A tryptophan on one of the target's helices lay at the center of this binding site, surrounded by side chains from a nanobody's CDR2 and CDR3. The target was a DUF4468 domain-containing protein from Flavobacteriales.

Target sequence: MINSYNKKIILTFLFLIGLGIHAQSYKSIKPVKREIVFREISKIIDRKMFEKSLHLTGEKLKQNLKKSFQKDEEYAGREKEIEEWCNASAEAMKLIYIEDSTQIHSYNFEDNLQSFSSHVILTIVENKKETKKIKGYQCYKVVYEYKEDEKSNDEDFMDFAGNVTYKREMWVTDEIQCLYHPVVFEKSILEKYYPLEIKETDNTIHGFVTKYILQSINLQ

Starting nanobody (VHH): QWQLVESGGGLVQAGGSLRLSCTASGFITDLFVMGWYRQTAGNEREWVAFIFRRGVTVYADSVKGRFTISRDNAKNTVYLQMNSLKPEDTAVYYCAADKNPLVTPFREFDYWGQGTPVTVSS

The predicted pose of the binder on its target:
Amino acid sequence: MINSYNKKIILTFLFLIGLGIHAQSYKSIKPVKREIVFREISKIIDRKMFEKSLHLTGEKLKQNLKKSFQKDEEYAGREKEIEEWCNASAEAMKLIYIEDSTQIHSYNFEDNLQSFSSHVILTIVENKKETKKIKGYQCYKVVYEYKEDEKSNDEDFMDFAGNVTYKREMWVTDEIQCLYHPVVFEKSILEKYYPLEIKETDNTIHGFVTKYILQSINLQ
Amino acid sequence: QWQLVESGGGLVQAGGSLRLSCTASGFITDLFVMGWYRQTAGNEREWVAFIFRRGVTVYADSVKGRFTISRDNAKNTVYLQMNSLKPEDTAVYYCAADKNPLVTPFREFDYWGQGTPVTVSS
């Protein structure tokens, strides 16, 4: 019983704000450089809602951890240590949500390496009437929502995070068609759209927003 | 897949100090939690000390005030500083790590080291 679910938890939930999906590349012998660079900006836009929702999410993590402890008779009588573990884990999770504007995401198109997420796309909504230009590209608005894939994550993670949904509001251009992107890893999105600016929120941590702003692009 | 390698075990007199090291083959910043278990002959493993992402630490009651866990991301290494050692600290010390925020110290972690023996003589 104990061993059935301990494997391969992906910290995707906890990484989405700060680190995202790790894009791999390897060096090519070809000298041509084509590159796209985004800056990540994370901000608290409503401190009251943020602190409340972060507290509630930390409490939910602790509740799920305590359920896991209760399934295991080996820790009976160790309530103080259990509480300290739960508090430490919740504190570590909360510290992922900090304001930051120093992270850079780049992709060198010459490398031709892309990992795609297994995320489940819930909705996609186009609004071609909302437009703007980004670095000379004509863009329109697309919004999509996604969640973690039940088949790619174990039951305990899905009990904790399975109802979390993420919303990305994007400015996309039809002037670029490419499956390689340093910030967007959903293949079905990249098959149709090329995003140049992204704003991400989730339905659990309120008042915290992550933006990916195009810093530079060189397609030659 | 992380491979974890411990070092720093050995023989020490009671009251002495040792520092254990655990070096990982993957980036330790990708791990949610990393730390140490110990096992004495004929007994089950017991957790000792763990360090979470962003430096949050937790200690078993038997080692609080005497042991300190820390990490050096540049060296991809977690340390256990063991001070005021007692004969009952004699054990094989195992490094363990996991990516999962729902792991508990009473469950099997996904990644383990080979163990490094520590003997504290009276």

Each chain is numbered sequentially, without an antibody numbering scheme. All structures and binding outcomes here were predicted by computer, and none was measured.

That tryptophan, W85, initially touched binder residues F50, F52, V58, P105 and F109. Nearby, the binder's CDR1 and CDR2 covered target A88, S89 and A92, while CDR3 reached across to target L61, L65, F69 and F160. The starting nanobody served as the first lead.

## Step 1: R107→K

Binder R107, in CDR3, only grazed target S68. Replacing it with lysine weakened predicted binding, so arginine stayed. The variant had no reliable pose to inspect. Since both residues are positive, arginine's longer reach or richer hydrogen bonding may have mattered.

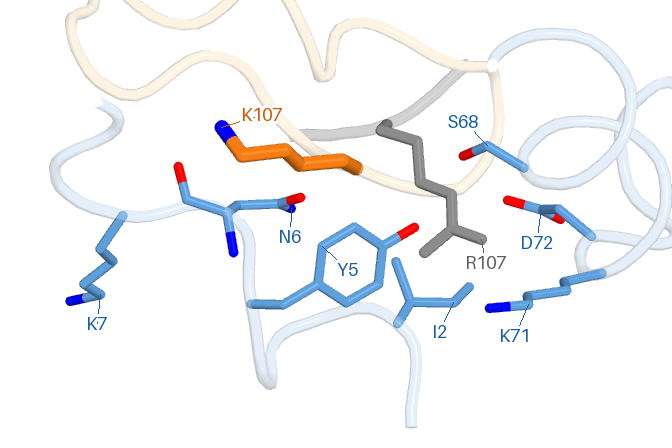
R107→K laid onto the earlier pose near target S68, K71 and D72, with the old side chain gray, the new one orange and target residues blue. Throughout, dashed lines are the polar contacts of just the one model drawn; the text counts only contacts that most of the models share.

## Step 2: D30→S

This replacement removed a negative charge from CDR1, where D30 had no stable contact with the target. The variant ranked far worse than the start and was dropped. It could not be placed with confidence, and the contacts did not explain the loss.

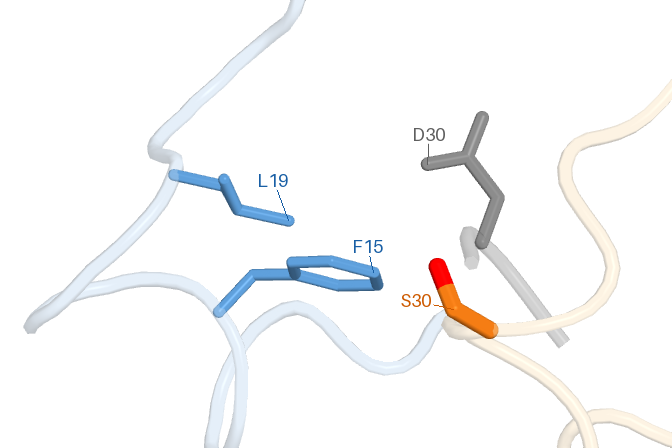
D30→S overlaid on the earlier pose, with target F15 and L19.

## Step 3: D110→E

CDR3 residue D110, also without a steady target partner, was lengthened by one methylene group. The change was predicted to stabilize the complex, and this variant became the current lead. E110 made no lasting contact either, but binder R107 gained a salt bridge to target D154. The benefit was probably indirect, perhaps through a small adjustment of the loop.

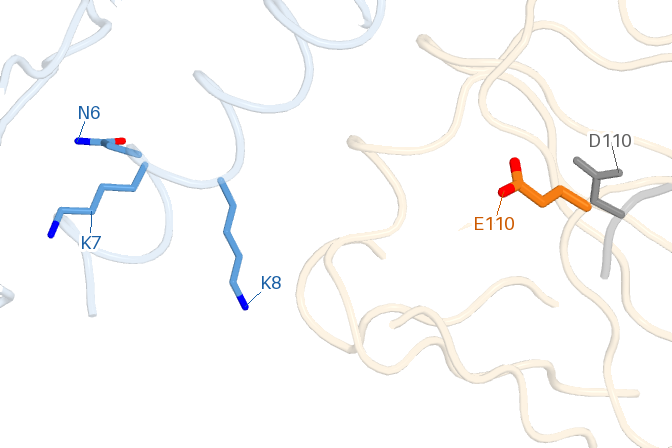
D110→E with target N6, K7 and K8.

## Step 4: F32→L

In CDR1, F32 rested against target S89, A92 and M93. With leucine there, predicted binding was much weaker, and phenylalanine was retained. No dependable pose emerged. Leucine is hydrophobic too, but a broad, flat ring may cover the small serine and alanine of this helix face better.

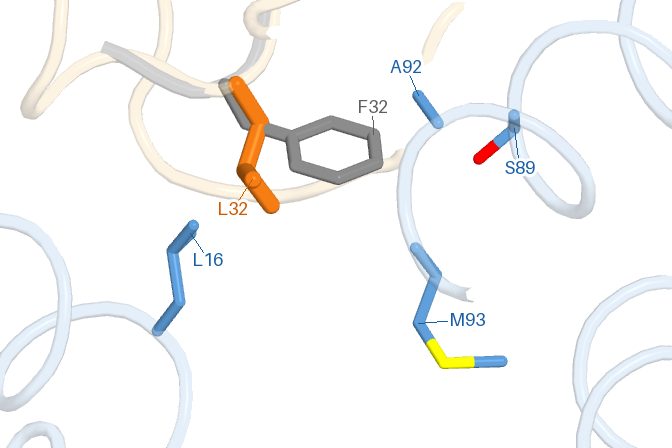
F32→L superimposed on the earlier pose, beside target S89, A92 and M93.

## Step 5: F27→Q

Polar glutamine replaced binder F27, a CDR1 residue with no persistent target contact. This was predicted to destabilize the complex greatly, so the lead stood. With no trustworthy pose, contacts offered no explanation. Aromatic residues at this position often support the fold of CDR1, and F27 may have done so here.

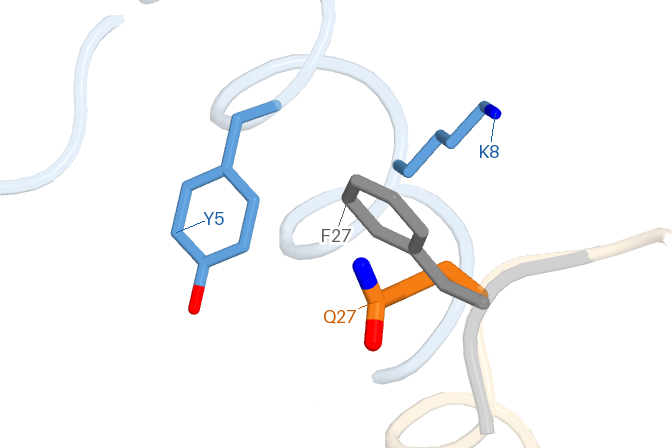
F27→Q laid onto the earlier pose, with target Y5 and K8.

## Step 6: F27→M, P101→H and F109→M

Three replacements came together. Binder F27 had no regular partner, P101 formed a backbone hydrogen bond to target S89, and F109 leaned on target W85. The combination ranked far below the current lead and was discarded.

Its binding geometry was uncertain. Losing the F27 ring or the stiffness of proline in CDR3 could each have been costly, but the effects could not be separated.

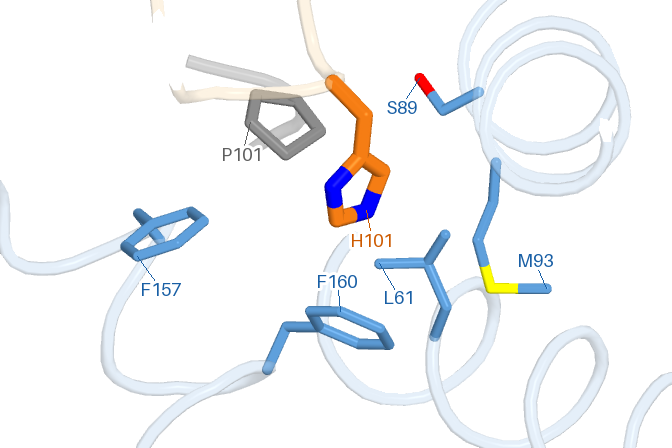
P101→H with target L61, S89, M93, F157 and F160.

## Step 7: K99→W

K99, in CDR3, had no steady hold on the target before tryptophan took its place. Predicted binding grew stronger, giving a new lead that also carried E110.

W99 packed against target K7 and F157, while the salt bridge from binder R107 to target D154 disappeared. An indole can lie against both an aromatic ring and the aliphatic stem of a lysine, and this added packing apparently outweighed the lost ion pair.

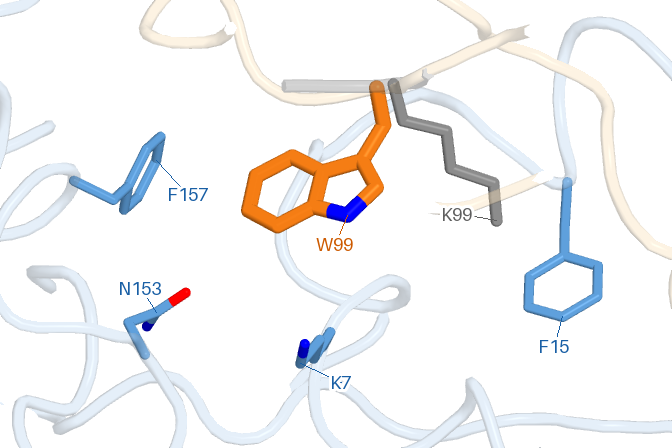
K99→W among target K7, F15, N153 and F157.

## Step 8: T104→P

Binder T104, which touched target F69 from CDR3, became proline. The ranking was essentially unchanged, and the lead kept threonine. P104 contacted target L65 as well as F69, and binder W47 picked up target W85. The loop seemed to tolerate proline, although the extra contacts brought no clear predicted gain.

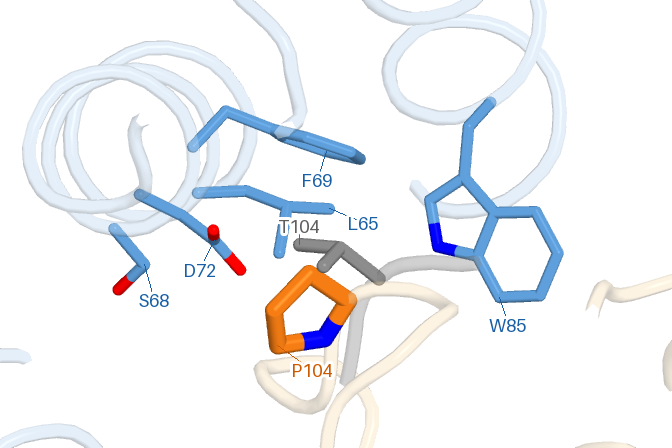
T104→P with target L65, S68, F69 and W85.

## Step 9: R53→S, V103→A and F109→M

In CDR2, R53 lay against target I96. In CDR3, V103 hydrogen-bonded through its backbone to target W85, which F109 also touched. Together, the three replacements ranked better, and all were carried forward.

The pose shifted. S53 only brushed target A92 and I96, A103 preserved the backbone bond, and M109 still met W85. Binder V33 gained contact with W85 and binder L102 with target F157, while P101 lost its hydrogen bond to target S89. Smaller or more flexible side chains may have let the nanobody settle more snugly, though no single replacement could be credited. F109→M had also appeared in step 6, with the opposite result in different company.

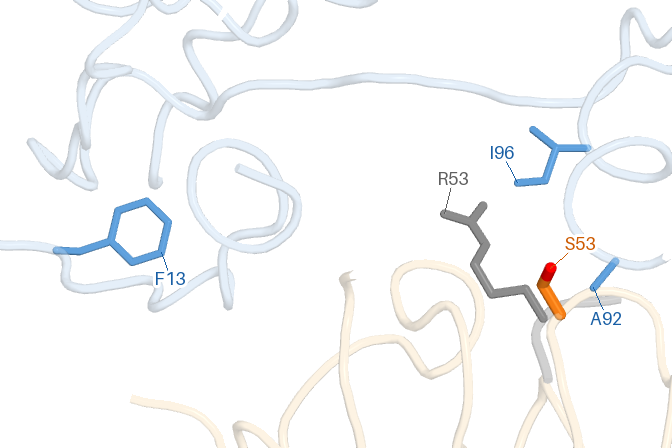
R53→S beside target F13, A92 and I96.

## Step 10: T104→I

Binder T104, still against target F69, was next exchanged for isoleucine. Predicted binding held about level, leaving the current lead in place. I104 touched target S68 and F69. Since proline had also been neutral, the threonine hydroxyl was probably dispensable, and all three side chains could supply the contact with F69.

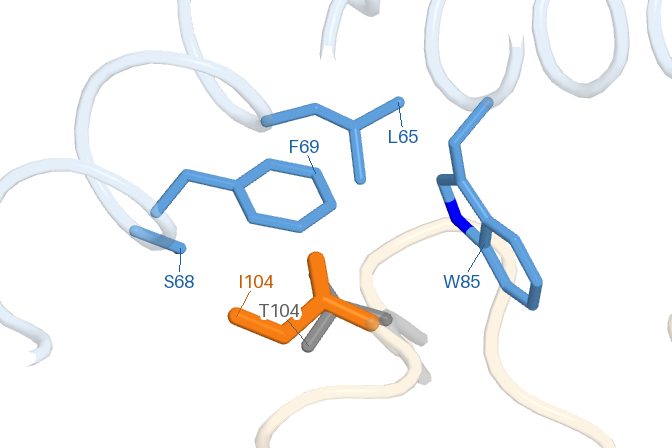
T104→I near target L65, S68, F69 and W85.

## Step 11: D30→G, V58→T and R107→I

In the current lead, binder D30 touched and hydrogen-bonded to target N6, V58 sat against target W85, and R107 once more formed a salt bridge with target D154. Replacing all three was predicted to destabilize the complex severely, and none of the changes was kept.

In the shifted pose, G30 had no stable contact, T58 remained on W85, and I107 merely skimmed target S68. Binder L102 also lost target N64. The missing polar links were plausible causes, consistent with the setbacks at positions 107 and 30 in steps 1 and 2, although neither link had been present then. A hydroxyl beside W85 might have added to the cost.

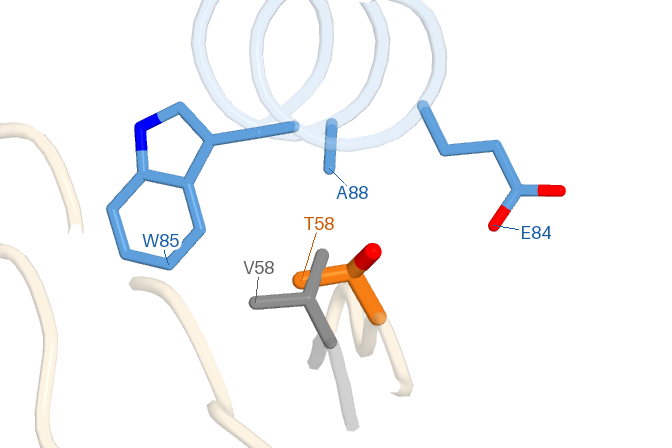
V58→T with target E84, W85 and A88.

## Step 12: P105→L

Leucine replaced P105, a CDR3 residue that bridged target F69 and W85. Predicted binding fell sharply, so proline stayed. The nanobody adopted a different pose, in which L105 had no consistent target contact. Hydrophobicity alone seemed insufficient: proline likely both shaped the loop and fitted compactly against the two aromatic rings.

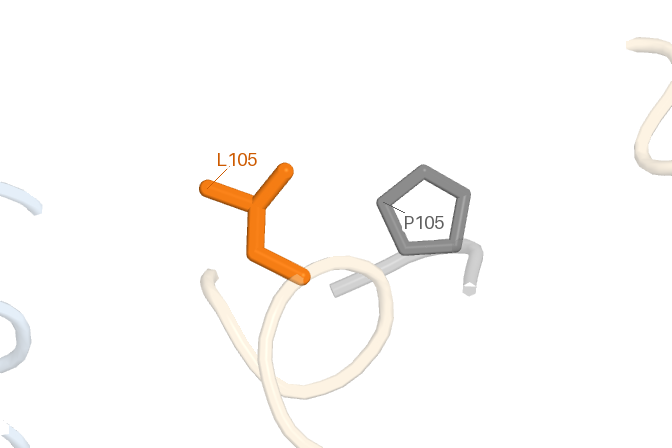
P105→L with the old binder laid onto the new pose and no target residue close enough to draw.

## Step 13: Y111→S

At the end of CDR3, Y111 had no sustained contact with the target. Trimming it to serine left the complex's predicted stability about the same, and the lead was unchanged. S111 also stayed off the interface, suggesting that the ring contributed little there.

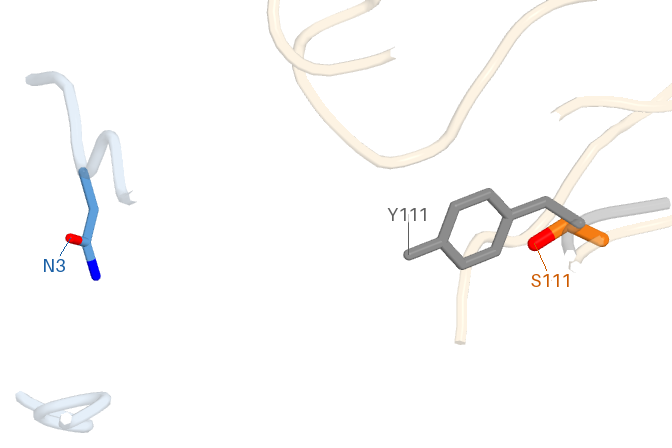
Y111→S with target N3.

## Step 14: P105→T

Binder P105, lying against target F69 and W85, was this time changed to threonine. The variant ranked far worse and was set aside. Again the pose was different, and T105 found no steady partner. Threonine is close to proline in size, so excess bulk could hardly explain both results at this position. Loss of the ring and its backbone constraint was the likelier common cause.

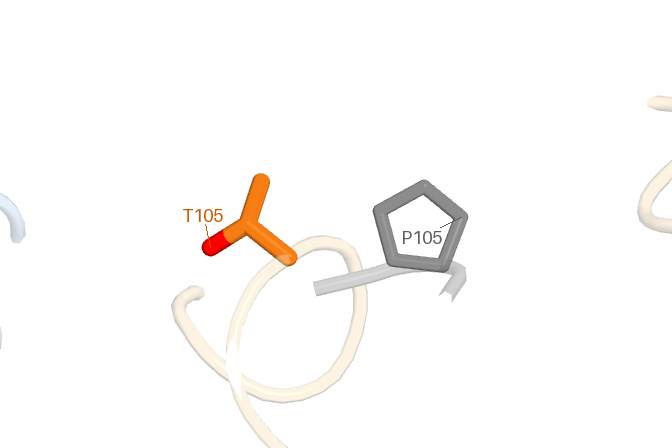
P105→T with the old binder overlaid on the new pose and no target residue within drawing range.

## The final design and what the target favored

The best design came from step 9 and ranked far better than the start, with a confidently predicted interface. It carried R53→S, K99→W, V103→A, F109→M and D110→E.

Final sequence: QWQLVESGGGLVQAGGSLRLSCTASGFITDLFVMGWYRQTAGNEREWVAFIFSRGVTVYADSVKGRFTISRDNAKNTVYLQMNSLKPEDTAVYYCAADWNPLATPFREMEYWGQGTPVTVSS

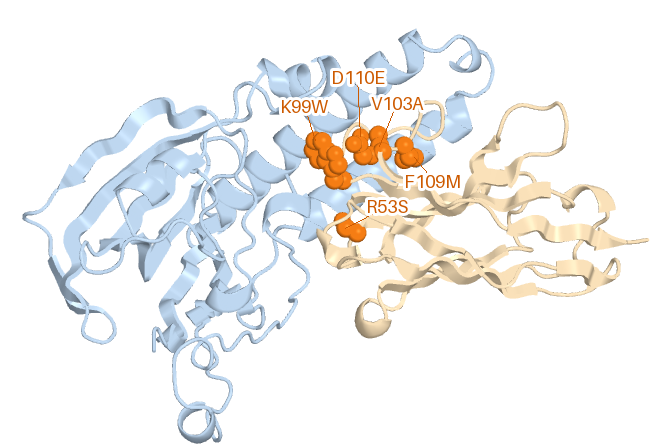
The whole final complex, with the target pale blue, the binder pale orange and side chains that differ from the start as orange spheres.

The predictions favored a nonpolar collar around target W85, supplied by binder V33, F50, F52, V58, P105 and M109, plus a backbone hydrogen bond from position 103. They preferred proline at 105, against target F69 and W85, and phenylalanine at 32, over target S89, A92 and M93. A second hydrophobic patch, around target F157 and F160, was covered by binder P101 and L102, with tryptophan favored over lysine at 99.

At the edges, the best-ranked binder paired D30 with target N6, R107 with target D154 and K64 with target E84. Binder positions 104 and 111 tolerated the replacements tried. The predictions argued against giving up P105, shrinking F32, or replacing D30 or R107. They also favored F27 and E110, neither of which steadily touched the target, so a lack of contacts did not make a position free to change.